The target is a DUF3144 domain-containing protein from Oceanospirillaceae, possibly just one domain of it.

Target sequence: MSTDENLFDEAFVEATNRLIEIANEMGAKYGDHKMGVAFIYAAARYNAYIAAGSVTDADELAGKRDKAVEYFTDRFRQLYDGNLQDYIANFDEYMGAAAEEEATAETAH

Starting nanobody, numbered sequentially along the chain: QVQLVESGGGLVQPGGSLRLSCAASGFTSSIFIWSWVRQAPGEGFEWVSSIVGRSLILDGDSAKGRFTTSRDDAKNTLYLQMSNLQPEDTGVYYCATHRLTGQILSEISWGQGTQVTVSS

Folding the sequences together gives this model.
């Protein structure tokens, strides 16, 4: 019997915002591309740990492998697409695109 | 700020259907997580369902197989289509949102709720 506590509560907000803060800090320090790859790896690794915790042995996990992969990839695809759509809809606000693009264009002369 | 107004609640017999609406106004373009949460008399809050981004629907146990959540971005409205309602579905149904503010999520914003009563 699963608990239906509010998944999107204050703790969820804190967790997601702190993870983004860490990613921004590491991206500034080590490069955005490397951090982007690291974040995807960490998400896959942690969620594999969660899937492993839901079973009692390796044979049971192996039996669920294909569905677990489908579940994770489908959820990630929809989350990523939703976030891209939000960036598209709010691009100038989030990225300062007009100012940054104009500044970049000016420095490109 | 986002303001949320729920509607569509009422009295219905067991097995009946209701469609709840949650109309949003204010800073609605950045609503990223949009949820239905309910509270039965004398109980805590129970998550019913959410839409994350535009298309990812996550349902709590109470919603699976019976409730369908959707959003209409042109009207800035979230819907909950409830079917096969039972007395245990009685409660106040709240709409709740999280906005993206840049890269991070806002604190939750709540509506005032709409009463659903399932009784013969």
């Amino acid at each position: 019997m699963s608990t239906d506590e509010n998944l999107f509560d204050e703790a969820f907000v804190e967790a997601t915002n702190r993870l983004i803060e860490i990613a921004n800090e590491m991206g500034a320090k080590y490069g955005d591309h490397k951090m982007g790859v690291a974040f995807i790896y960490a998400a896959a690794r942690y969620n594999a740990y969660i899937a492993a915790g839901s079973v009692t042995d390796a044979d049971e996990l192996a039996g669920k492998r294909d569905k677990a992969v489908e579940y994770f990839t489908d959820r990630f695809r929809q989350l990523y697409d939703g976030n891209l759509q939000d960036y598209i809809a709010n691009f100038d606000e989030y990225m300062g695109a007009a100012a940054e693009e104009e500044a970049t264009a000016e420095t490109a002369h | 700020q986002v303001q949320l107004v729920e509607s569509g609640g009422g009295l219905v017999q067991p097995g009946g259907s209701l469609r709840l609406s949650c109309a949003a106004s204010g800073f609605t373009s950045s609503i990223f997580i949009w949820s239905w949460v309910r509270q039965a008399p004398g109980e805590g809050f129970e998550w019913v369902s959410s839409i994350v981004g535009r298309s990812l629907i996550l349902d709590g146990d109470s919603a699976k197989g019976r409730f369908t959540t959707s959003r209409d971005d042109a009207k800035n409205t979230l819907y909950l289509q409830m079917s096969n309602l039972q007395p245990e579905d009685t409660g106040v149904y709240y709409c709740a949102t999280h906005r993206l503010t840049g890269q991070i999520l806002s604190e939750i914003s709540w509506g005032q709720g709409t009463q659903v009563t399932v009784s013969s």

All structures and effects described here are computed by structure prediction, and none has been measured.

## Trial 1: Ser50Arg and Leu105Asn

The starting nanobody is our first template. Its Ser50, in CDR2, lies against the target's Phe8, while Leu105, in CDR3, touches the target's Phe12 and Val13 and makes a backbone hydrogen bond to Asn17. Swapping in arginine and asparagine is predicted to diminish binding sharply. The variant has no reliable pose, so its contacts are unknown, though both mutations put strongly polar groups beside hydrophobic surface.

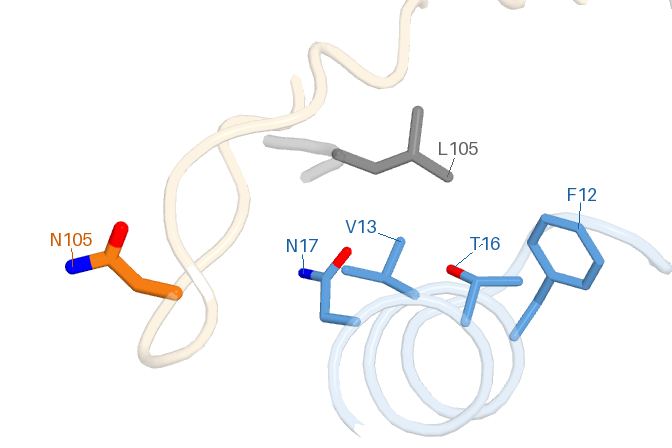
Leu105Asn, laid onto the earlier pose near the target's Phe12, Val13, Thr16 and Asn17, with the old side chain gray, the new one orange and the target blue. Each close-up shows one of several predicted models, with close polar atoms joined by dashes; the text counts only contacts that most of the models share.

## Trial 2: Ser55Gly and Ile108Trp

Ser55 in CDR2 only grazes the target's Gln78, and Ile108 in CDR3 brushes the target's Asn6 and Phe8. With glycine and tryptophan in their places, the design scores below the template. The pose is again uncertain, leaving open whether a looser loop or a bulky ring is responsible.

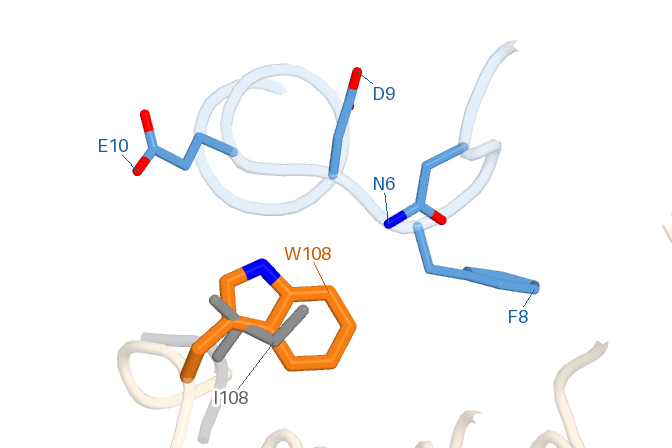
Ile108Trp beside the target's Asn6, Phe8, Asp9 and Glu10.

## Trial 3: Gly53Ile and Leu105Tyr

Gly53 in CDR2 makes faint contact with the target's Gly82, and Leu105 rests on the target's Phe12 and Val13. Enlarging both comes out far behind in the prediction. No dependable pose emerges. A branched isoleucine may be too large so close to the target's helix, but the tyrosine could also contribute.

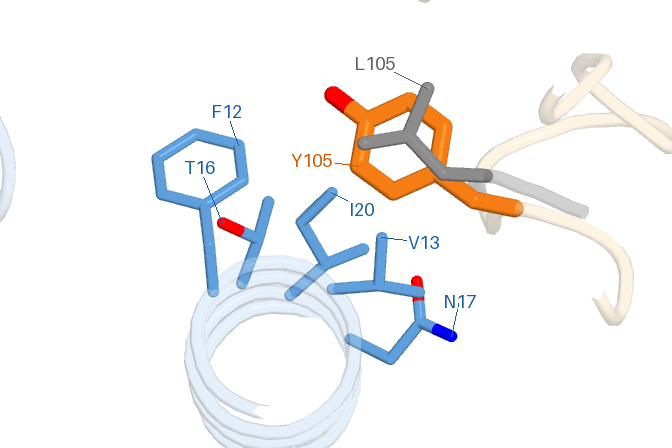
Leu105Tyr with the target's Phe12, Val13, Thr16, Asn17 and Ile20.

## Trial 4: His98Ile

His98 in CDR3 sits against the target's Phe8 and Val13 and hydrogen bonds to the Phe8 backbone. Replacing it with isoleucine is predicted to boost binding, and this design becomes the template.

Ile98 gives up the hydrogen bond but keeps both hydrophobic neighbors, suggesting that this spot favors a nonpolar side chain over a polar ring. Elsewhere, the nanobody's Ser30 gains a hydrogen bond to the target's Asp86, Leu105 reaches the target's Thr16 and Ile108 meets its Asp9. Framework residue Trp47 pulls away from the target's Leu7 and Phe8.

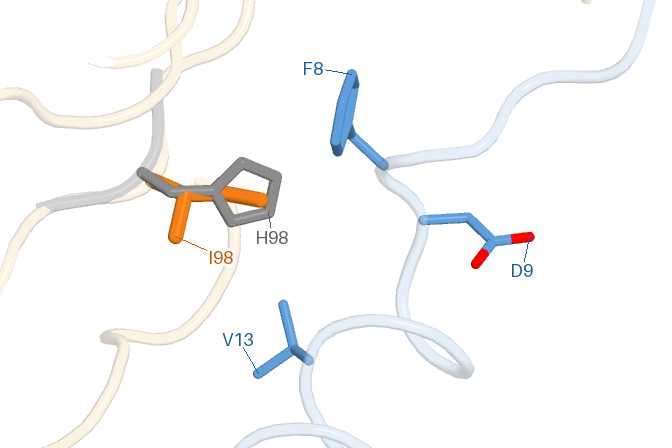
His98Ile among the target's Phe8, Asp9 and Val13.

## Trial 5: Ser55Asp and Leu56Phe

In CDR2, Ser55 skims the target's Gln78, and Leu56 lies across the target's Arg75, Gln78 and Leu79. Aspartate and phenylalanine are predicted to be tolerated, with no real gain, so the template stays. Asp55 finds no consistent partner, and Phe56 covers the same residues that leucine did. This patch seems to accept a larger hydrophobic group without rewarding it.

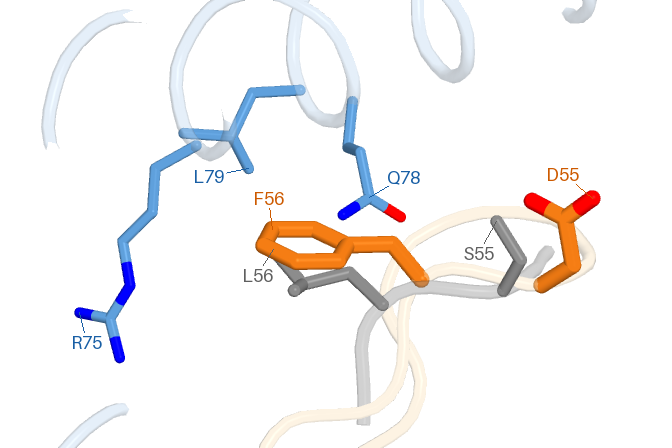
Leu56Phe and Ser55Asp by the target's Arg75, Gln78 and Leu79.

## Trial 6: Ser30Lys and Ser106Ile

Ser30 in CDR1 hydrogen bonds to the target's Asp86, while Ser106 in CDR3 hardly reaches the target's Val13. The change to lysine and isoleucine is predicted to destabilize the complex severely.

The new contacts look attractive: Lys30 forms a salt bridge with the target's Glu93 and leans on Tyr94, and Ile106 meets the target's Val13, Thr16 and Asn17. However, the Asp86 bond is gone, and the nanobody's Leu56, Leu100 and Gln103 lose contact with the target's Leu79, Asp86 and Ile20, respectively. The gains may come at the cost of the overall fit.

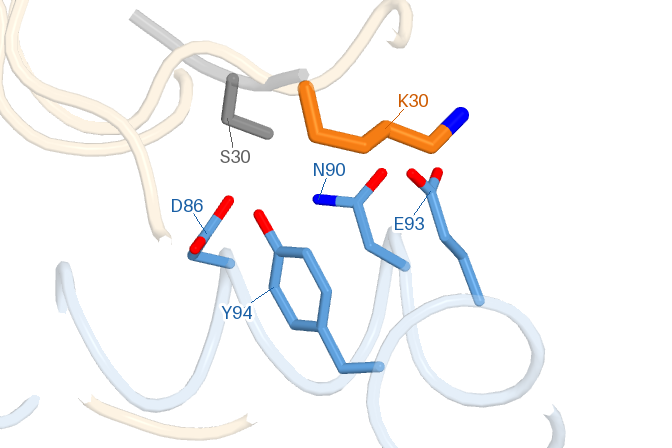
Ser30Lys near the target's Asp86, Asn90, Glu93 and Tyr94.

## Trial 7: Leu100Gly and Ile104Tyr

Both positions are in CDR3, where Leu100 presses on the target's Asp86 and Ile104 covers the target's Asn17 and Ile20. The glycine and tyrosine pair comes out ahead in the prediction and is carried forward in the template.

Tyr104 keeps the old contacts, extends to the target's Glu21 and hydrogen bonds to its Asn24. A ring tipped with a hydroxyl suits this partly polar helix face. Gly100 makes a backbone hydrogen bond to the target's Tyr94, and removing the leucine may let CDR1 settle differently. The nanobody's Phe32 now touches the target's Asp86, and Ser29 bonds to the target's Asn90, while Ser30 lets go of Asp86. Either mutation, or both, could account for the gain.

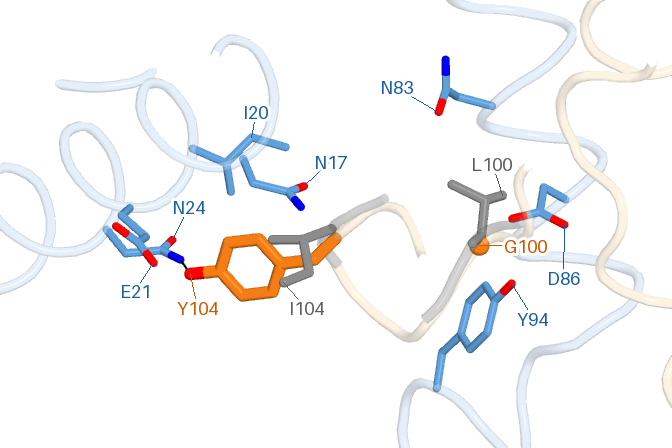
Ile104Tyr and Leu100Gly with the target's Asn17, Ile20, Glu21, Asn24, Asp86 and Tyr94.

## Trial 8: Arg54Tyr and Ile108Lys

Arg54 in CDR2 lightly touches the target's Gln85 and Ala89, and Ile108 now rests on the target's Asp9 and Glu10. Introducing tyrosine and lysine is predicted to be damaging. Tyr54 lies against Gln85, while Lys108 hydrogen bonds to the target's Phe8 backbone without forming a salt bridge to either acid. Lost packing at position 108 may matter, as may the nanobody's Phe32 leaving the target's Asp86.

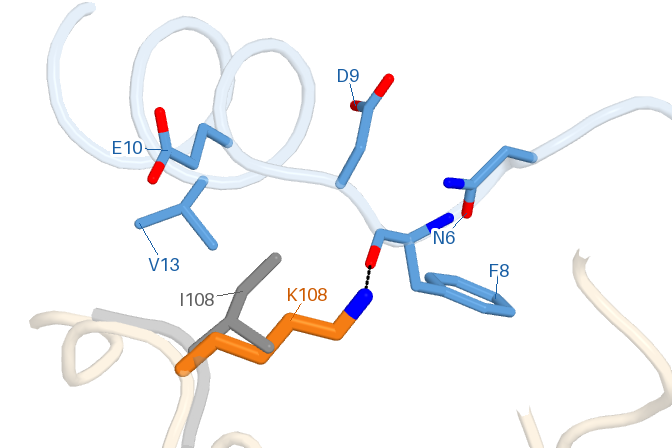
Ile108Lys near the target's Phe8, Asp9, Glu10 and Val13.

## Trial 9: Gln103Tyr and Ile108Lys

The same lysine now accompanies a mutation at Gln103, a CDR3 residue that hydrogen bonds to the target's Asn24. This combination scores far below the template. Tyr103 still touches Asn24 but makes no bond to it, and Lys108 contacts the target's Phe8 backbone and Asp9. The nanobody's Ile33 and Leu105 both come off the target's Phe12, so the cost may combine a lost polar link with looser hydrophobic packing.

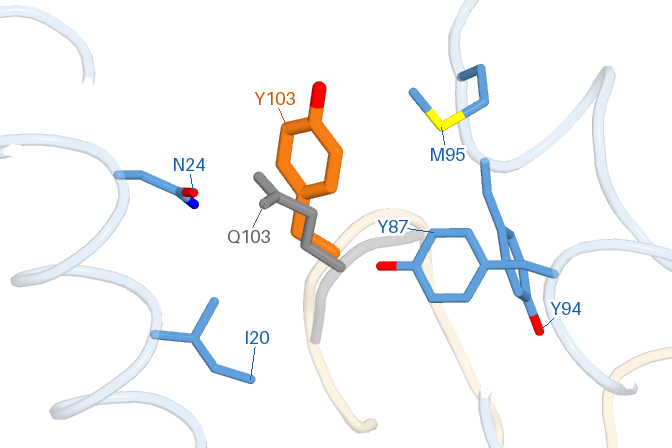
Gln103Tyr beside the target's Ile20, Asn24, Tyr87 and Tyr94.

## Trial 10: Gly100Arg and Tyr104Leu

Gly100 bonds through its backbone to the target's Tyr94, and Tyr104 spans the target's helix from Asn17 to Asn24. With arginine and leucine here, the design falls behind in the prediction.

Arg100 gains a salt bridge to the target's Asp86 and a hydrogen bond to its Asn83, but the Tyr94 bond disappears. So do the CDR1 contacts from Ser29 to the target's Asn90 and from Phe32 to Asp86, consistent with a side chain at 100 getting in their way. Leu104 retains the packing but has no hydroxyl to offer Asn24.

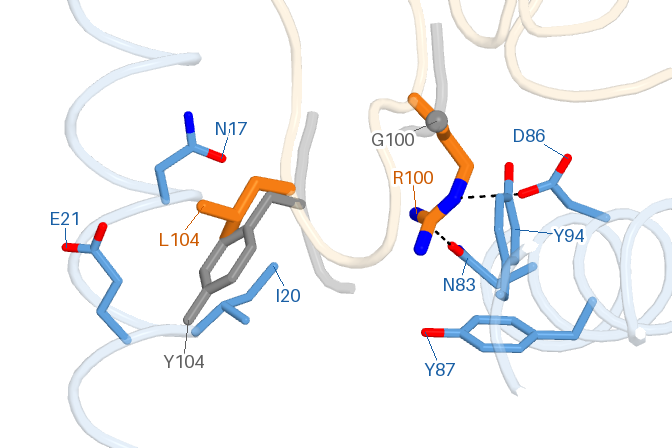
Tyr104Leu and Gly100Arg with the target's Asn17, Ile20, Glu21, Asn83, Asp86 and Tyr94.

## Trial 11: Leu105Arg

Leu105 sits on the target's Phe12 and Thr16, with its backbone bonded to Asn17. Arginine alone is predicted to diminish binding greatly. Arg105 abandons all of these contacts for a salt bridge with the target's Glu21, and the nanobody's Ile33 and Leu56 slip off the target's Phe12 and Leu79. The charge probably cannot settle into leucine's largely hydrophobic site, and an ion pair farther along the helix does not compensate.

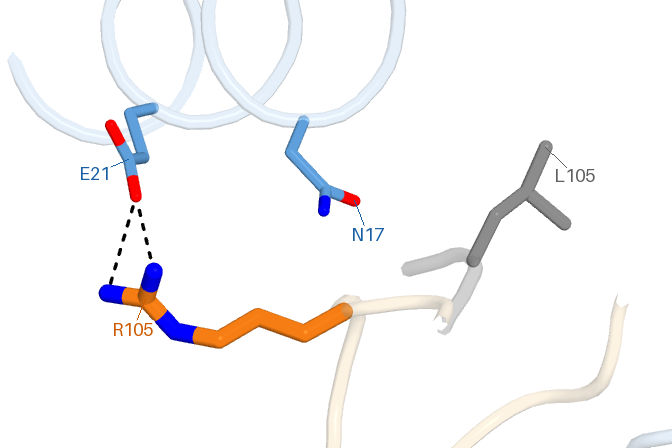
Leu105Arg near the target's Asn17 and Glu21, with the old binder laid onto the new pose.

## Trial 12: Gly102Ser and Leu105Val

Gly102 in CDR3 just brushes the target's Tyr87 and Tyr94, and Leu105 reaches the target's Phe12. Although serine and valine are modest changes, together they are predicted to be highly damaging. Ser102 hydrogen bonds to both tyrosines, and Val105 keeps Thr16 and Asn17 on the target but touches Val13 in place of Phe12. Valine may be too short, or the loop may need glycine's flexibility.

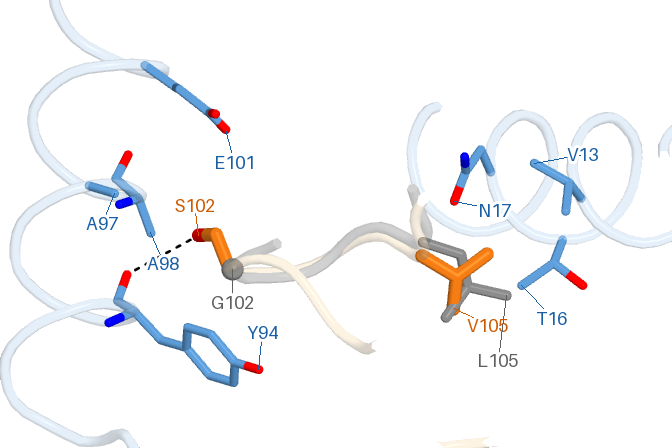
Leu105Val and Gly102Ser with the target's Val13, Thr16, Asn17 and Tyr94.

## Trial 13: Ile33Met and Leu105Tyr

Ile33 in CDR1 contacts the target's Phe8 and Phe12, sharing the latter with Leu105. Methionine and tyrosine leave predicted binding about level, and the template is retained.

Met33 holds both phenylalanines and adds the target's Leu7. Tyr105 loses Phe12 but keeps Thr16 and the Asn17 backbone bond, and gains a hydrogen bond to the target's Asn83. A large uncharged residue can evidently fit here. That casts suspicion on Gly53Ile in trial 3, although the template has changed since then.

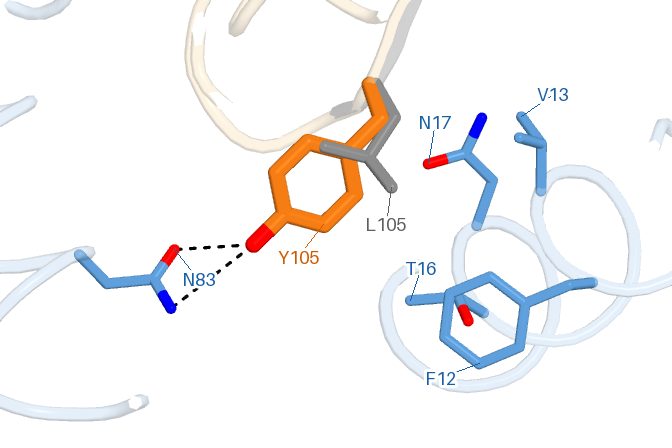
Leu105Tyr among the target's Phe12, Val13, Thr16, Asn17 and Asn83.

## Trial 14: Ile33Leu and Gln103Tyr

Here Ile33, on the target's Phe8 and Phe12, becomes leucine, and Gln103, bonded to the target's Asn24, becomes tyrosine. The variant lands far behind in the prediction. Leu33 reaches only Phe8, Tyr103 again fails to bond to Asn24, and the nanobody's Ile98 comes off Phe8. Both designs with Tyr103 fare very poorly, hinting that the glutamine matters, though neither isolates it.

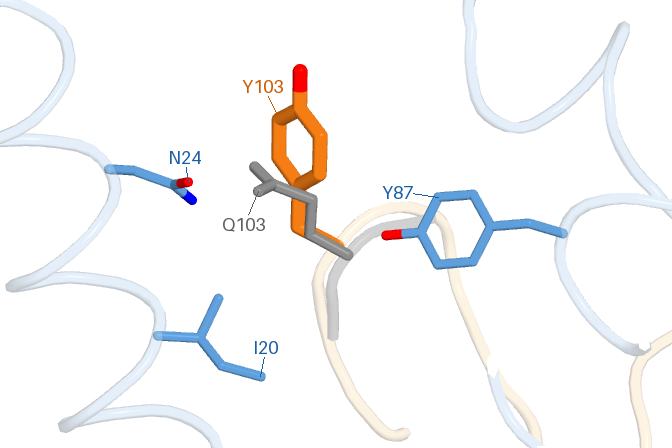
Gln103Tyr next to the target's Ile20, Asn24 and Tyr87.

## Trial 15: Gly102Val and Tyr104Val

Gly102 lies at the edge of the target's Tyr87 and Tyr94, while Tyr104 covers the target's Asn17, Ile20 and Glu21 and bonds to Asn24. Valine at both positions is predicted to destabilize the complex strongly. Val102 rests on Tyr94 and makes a backbone bond to Tyr87, but Val104 falls short of Glu21 and Asn24. That lost reach is a plausible cause, as is a stiffer loop without the glycine.

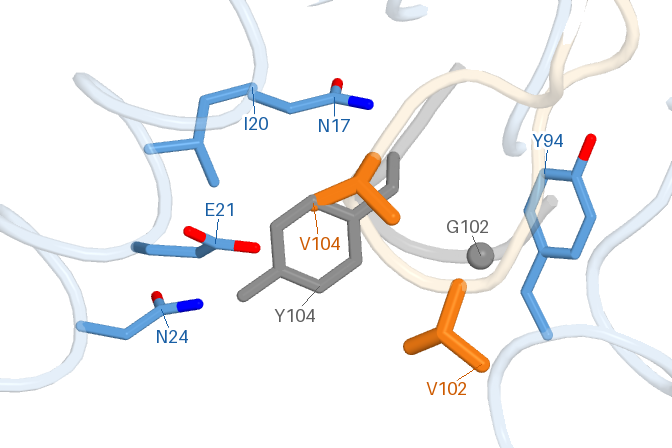
Tyr104Val and Gly102Val with the target's Asn17, Ile20, Glu21, Asn24 and Tyr94.

## Trial 16: Ile33Ser and Arg99Gln

Ile33 bridges the target's Phe8 and Phe12, whereas Arg99 in CDR3 has no lasting contact with the target. The serine and glutamine variant scores far below the template. Ser33 touches only Phe8, Gln99 finds no partner, and the neighboring Phe32 loses the target's Gly82 and Asp86. A small polar residue probably covers the aromatic pair poorly, though an indirect role for Arg99 remains possible.

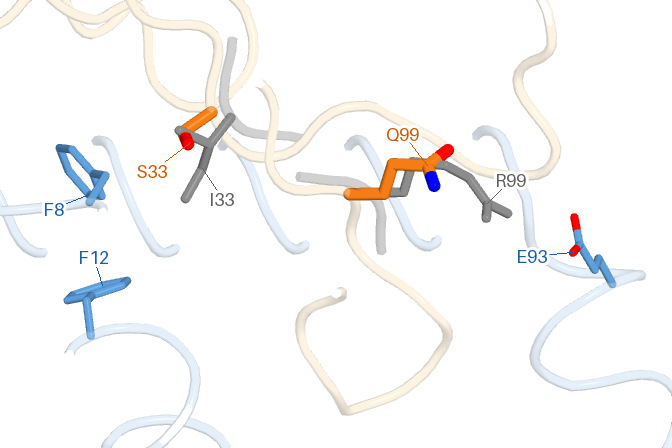
Ile33Ser and Arg99Gln with the target's Phe8, Phe12 and Glu93.

## Trial 17: Leu58Gln and Gly100Asp

Leu58 in CDR2 contacts the target's Phe8 and Arg75, and Gly100 bonds to the target's Tyr94. Glutamine and aspartate here are predicted to diminish binding. Gln58 keeps only Phe8, and Asp100 sits against the target's Asp86, where like charges should repel. As with Arg100, the Tyr94 bond and the bonds from the nanobody's Ser29 to the target's Asn90 vanish, so bulk may matter as well as charge.

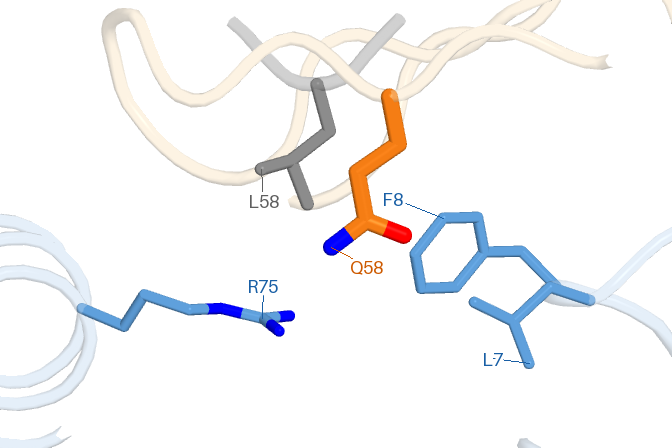
Leu58Gln near the target's Leu7, Phe8 and Arg75.

## Trial 18: Leu56Ile and Arg99Lys

Leu56 rests on the target's Gln78 and Leu79, while Arg99 has no regular partner. Isoleucine and lysine make little difference in the prediction, and the template stands. Ile56 trades Leu79 for the target's Asp81 and Gly82, and Lys99 remains unengaged. The nanobody's Ser29 loses the target's Asn90 and Ile33 loses its Phe12, so these contacts seem dispensable in some settings, perhaps offset here by new ones along CDR2.

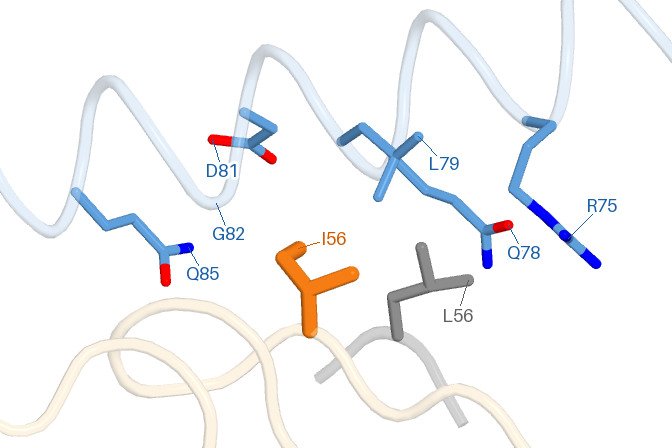
Leu56Ile beside the target's Gln78, Leu79, Asp81 and Gly82.

## Trial 19: Phe32Met and Gly53Ala

Phe32 in CDR1 lies over the target's Gly82, Asn83 and Asp86, and Gly53 only skims Gly82. Methionine and alanine together are predicted to be advantageous, and both are kept.

Met32 holds Asn83 and Asp86 but leaves Gly82, which Ala53 now contacts along with the target's Leu79. The nanobody's Arg54 also settles onto the target's Gly82, Gln85 and Asp86. A flexible methionine may make room for alanine's methyl group, which could fill a gap too small for the isoleucine of trial 3. Their separate contributions are unknown.

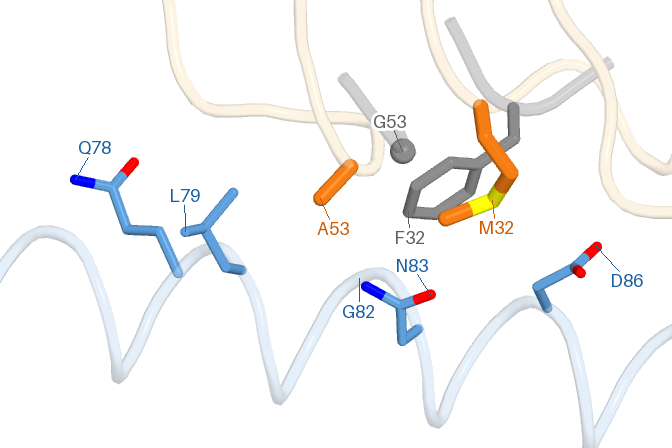
Phe32Met and Gly53Ala against the target's Leu79, Gly82, Asn83 and Asp86.

## What the target wants

The best design carries Phe32Met, Gly53Ala, His98Ile, Leu100Gly and Ile104Tyr. It scores far above the starting nanobody, with a confidently predicted interface.

Final sequence: QVQLVESGGGLVQPGGSLRLSCAASGFTSSIMIWSWVRQAPGEGFEWVSSIVARSLILDGDSAKGRFTTSRDDAKNTLYLQMSNLQPEDTGVYYCATIRGTGQYLSEISWGQGTQVTVSS

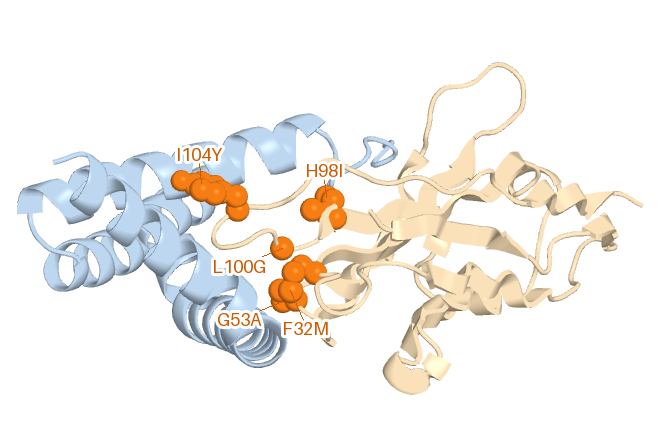
The whole final complex, with the target pale blue, the nanobody pale orange and side chains that differ from the start as orange spheres.

The predictions favor hydrophobic cover for the target's Phe8, Phe12 and Val13. On the nanobody, that means isoleucine at 98, isoleucine or perhaps methionine at 33, and leucine or possibly tyrosine at 105, with Trp47, Ser50, Val52 and Leu58 also surrounding Phe8. Farther along the target's helix, they favor side chains able to hydrogen bond to its Asn24, as the nanobody's Gln103 and Tyr104 do.

Against the target's stretch from Leu79 to Asp86, the preferred nanobody has a small Ala53, a flexible Met32 and an Arg54 that forms a salt bridge with Asp86. Position 56 accepts several hydrophobic residues, while designs keeping Gly100, Gly102 and Ile108 do best.

The predictions argue against arginine at nanobody position 105 and, less directly, against polar residues at 33, bulk at 53 or 100, and shorter side chains at 104. Most of these mutations came in pairs, so individual preferences are tentative. Above all, avoid trading established contacts for a salt bridge: the designs with Lys30, Arg100 and Arg105 each gain one and still score below their templates.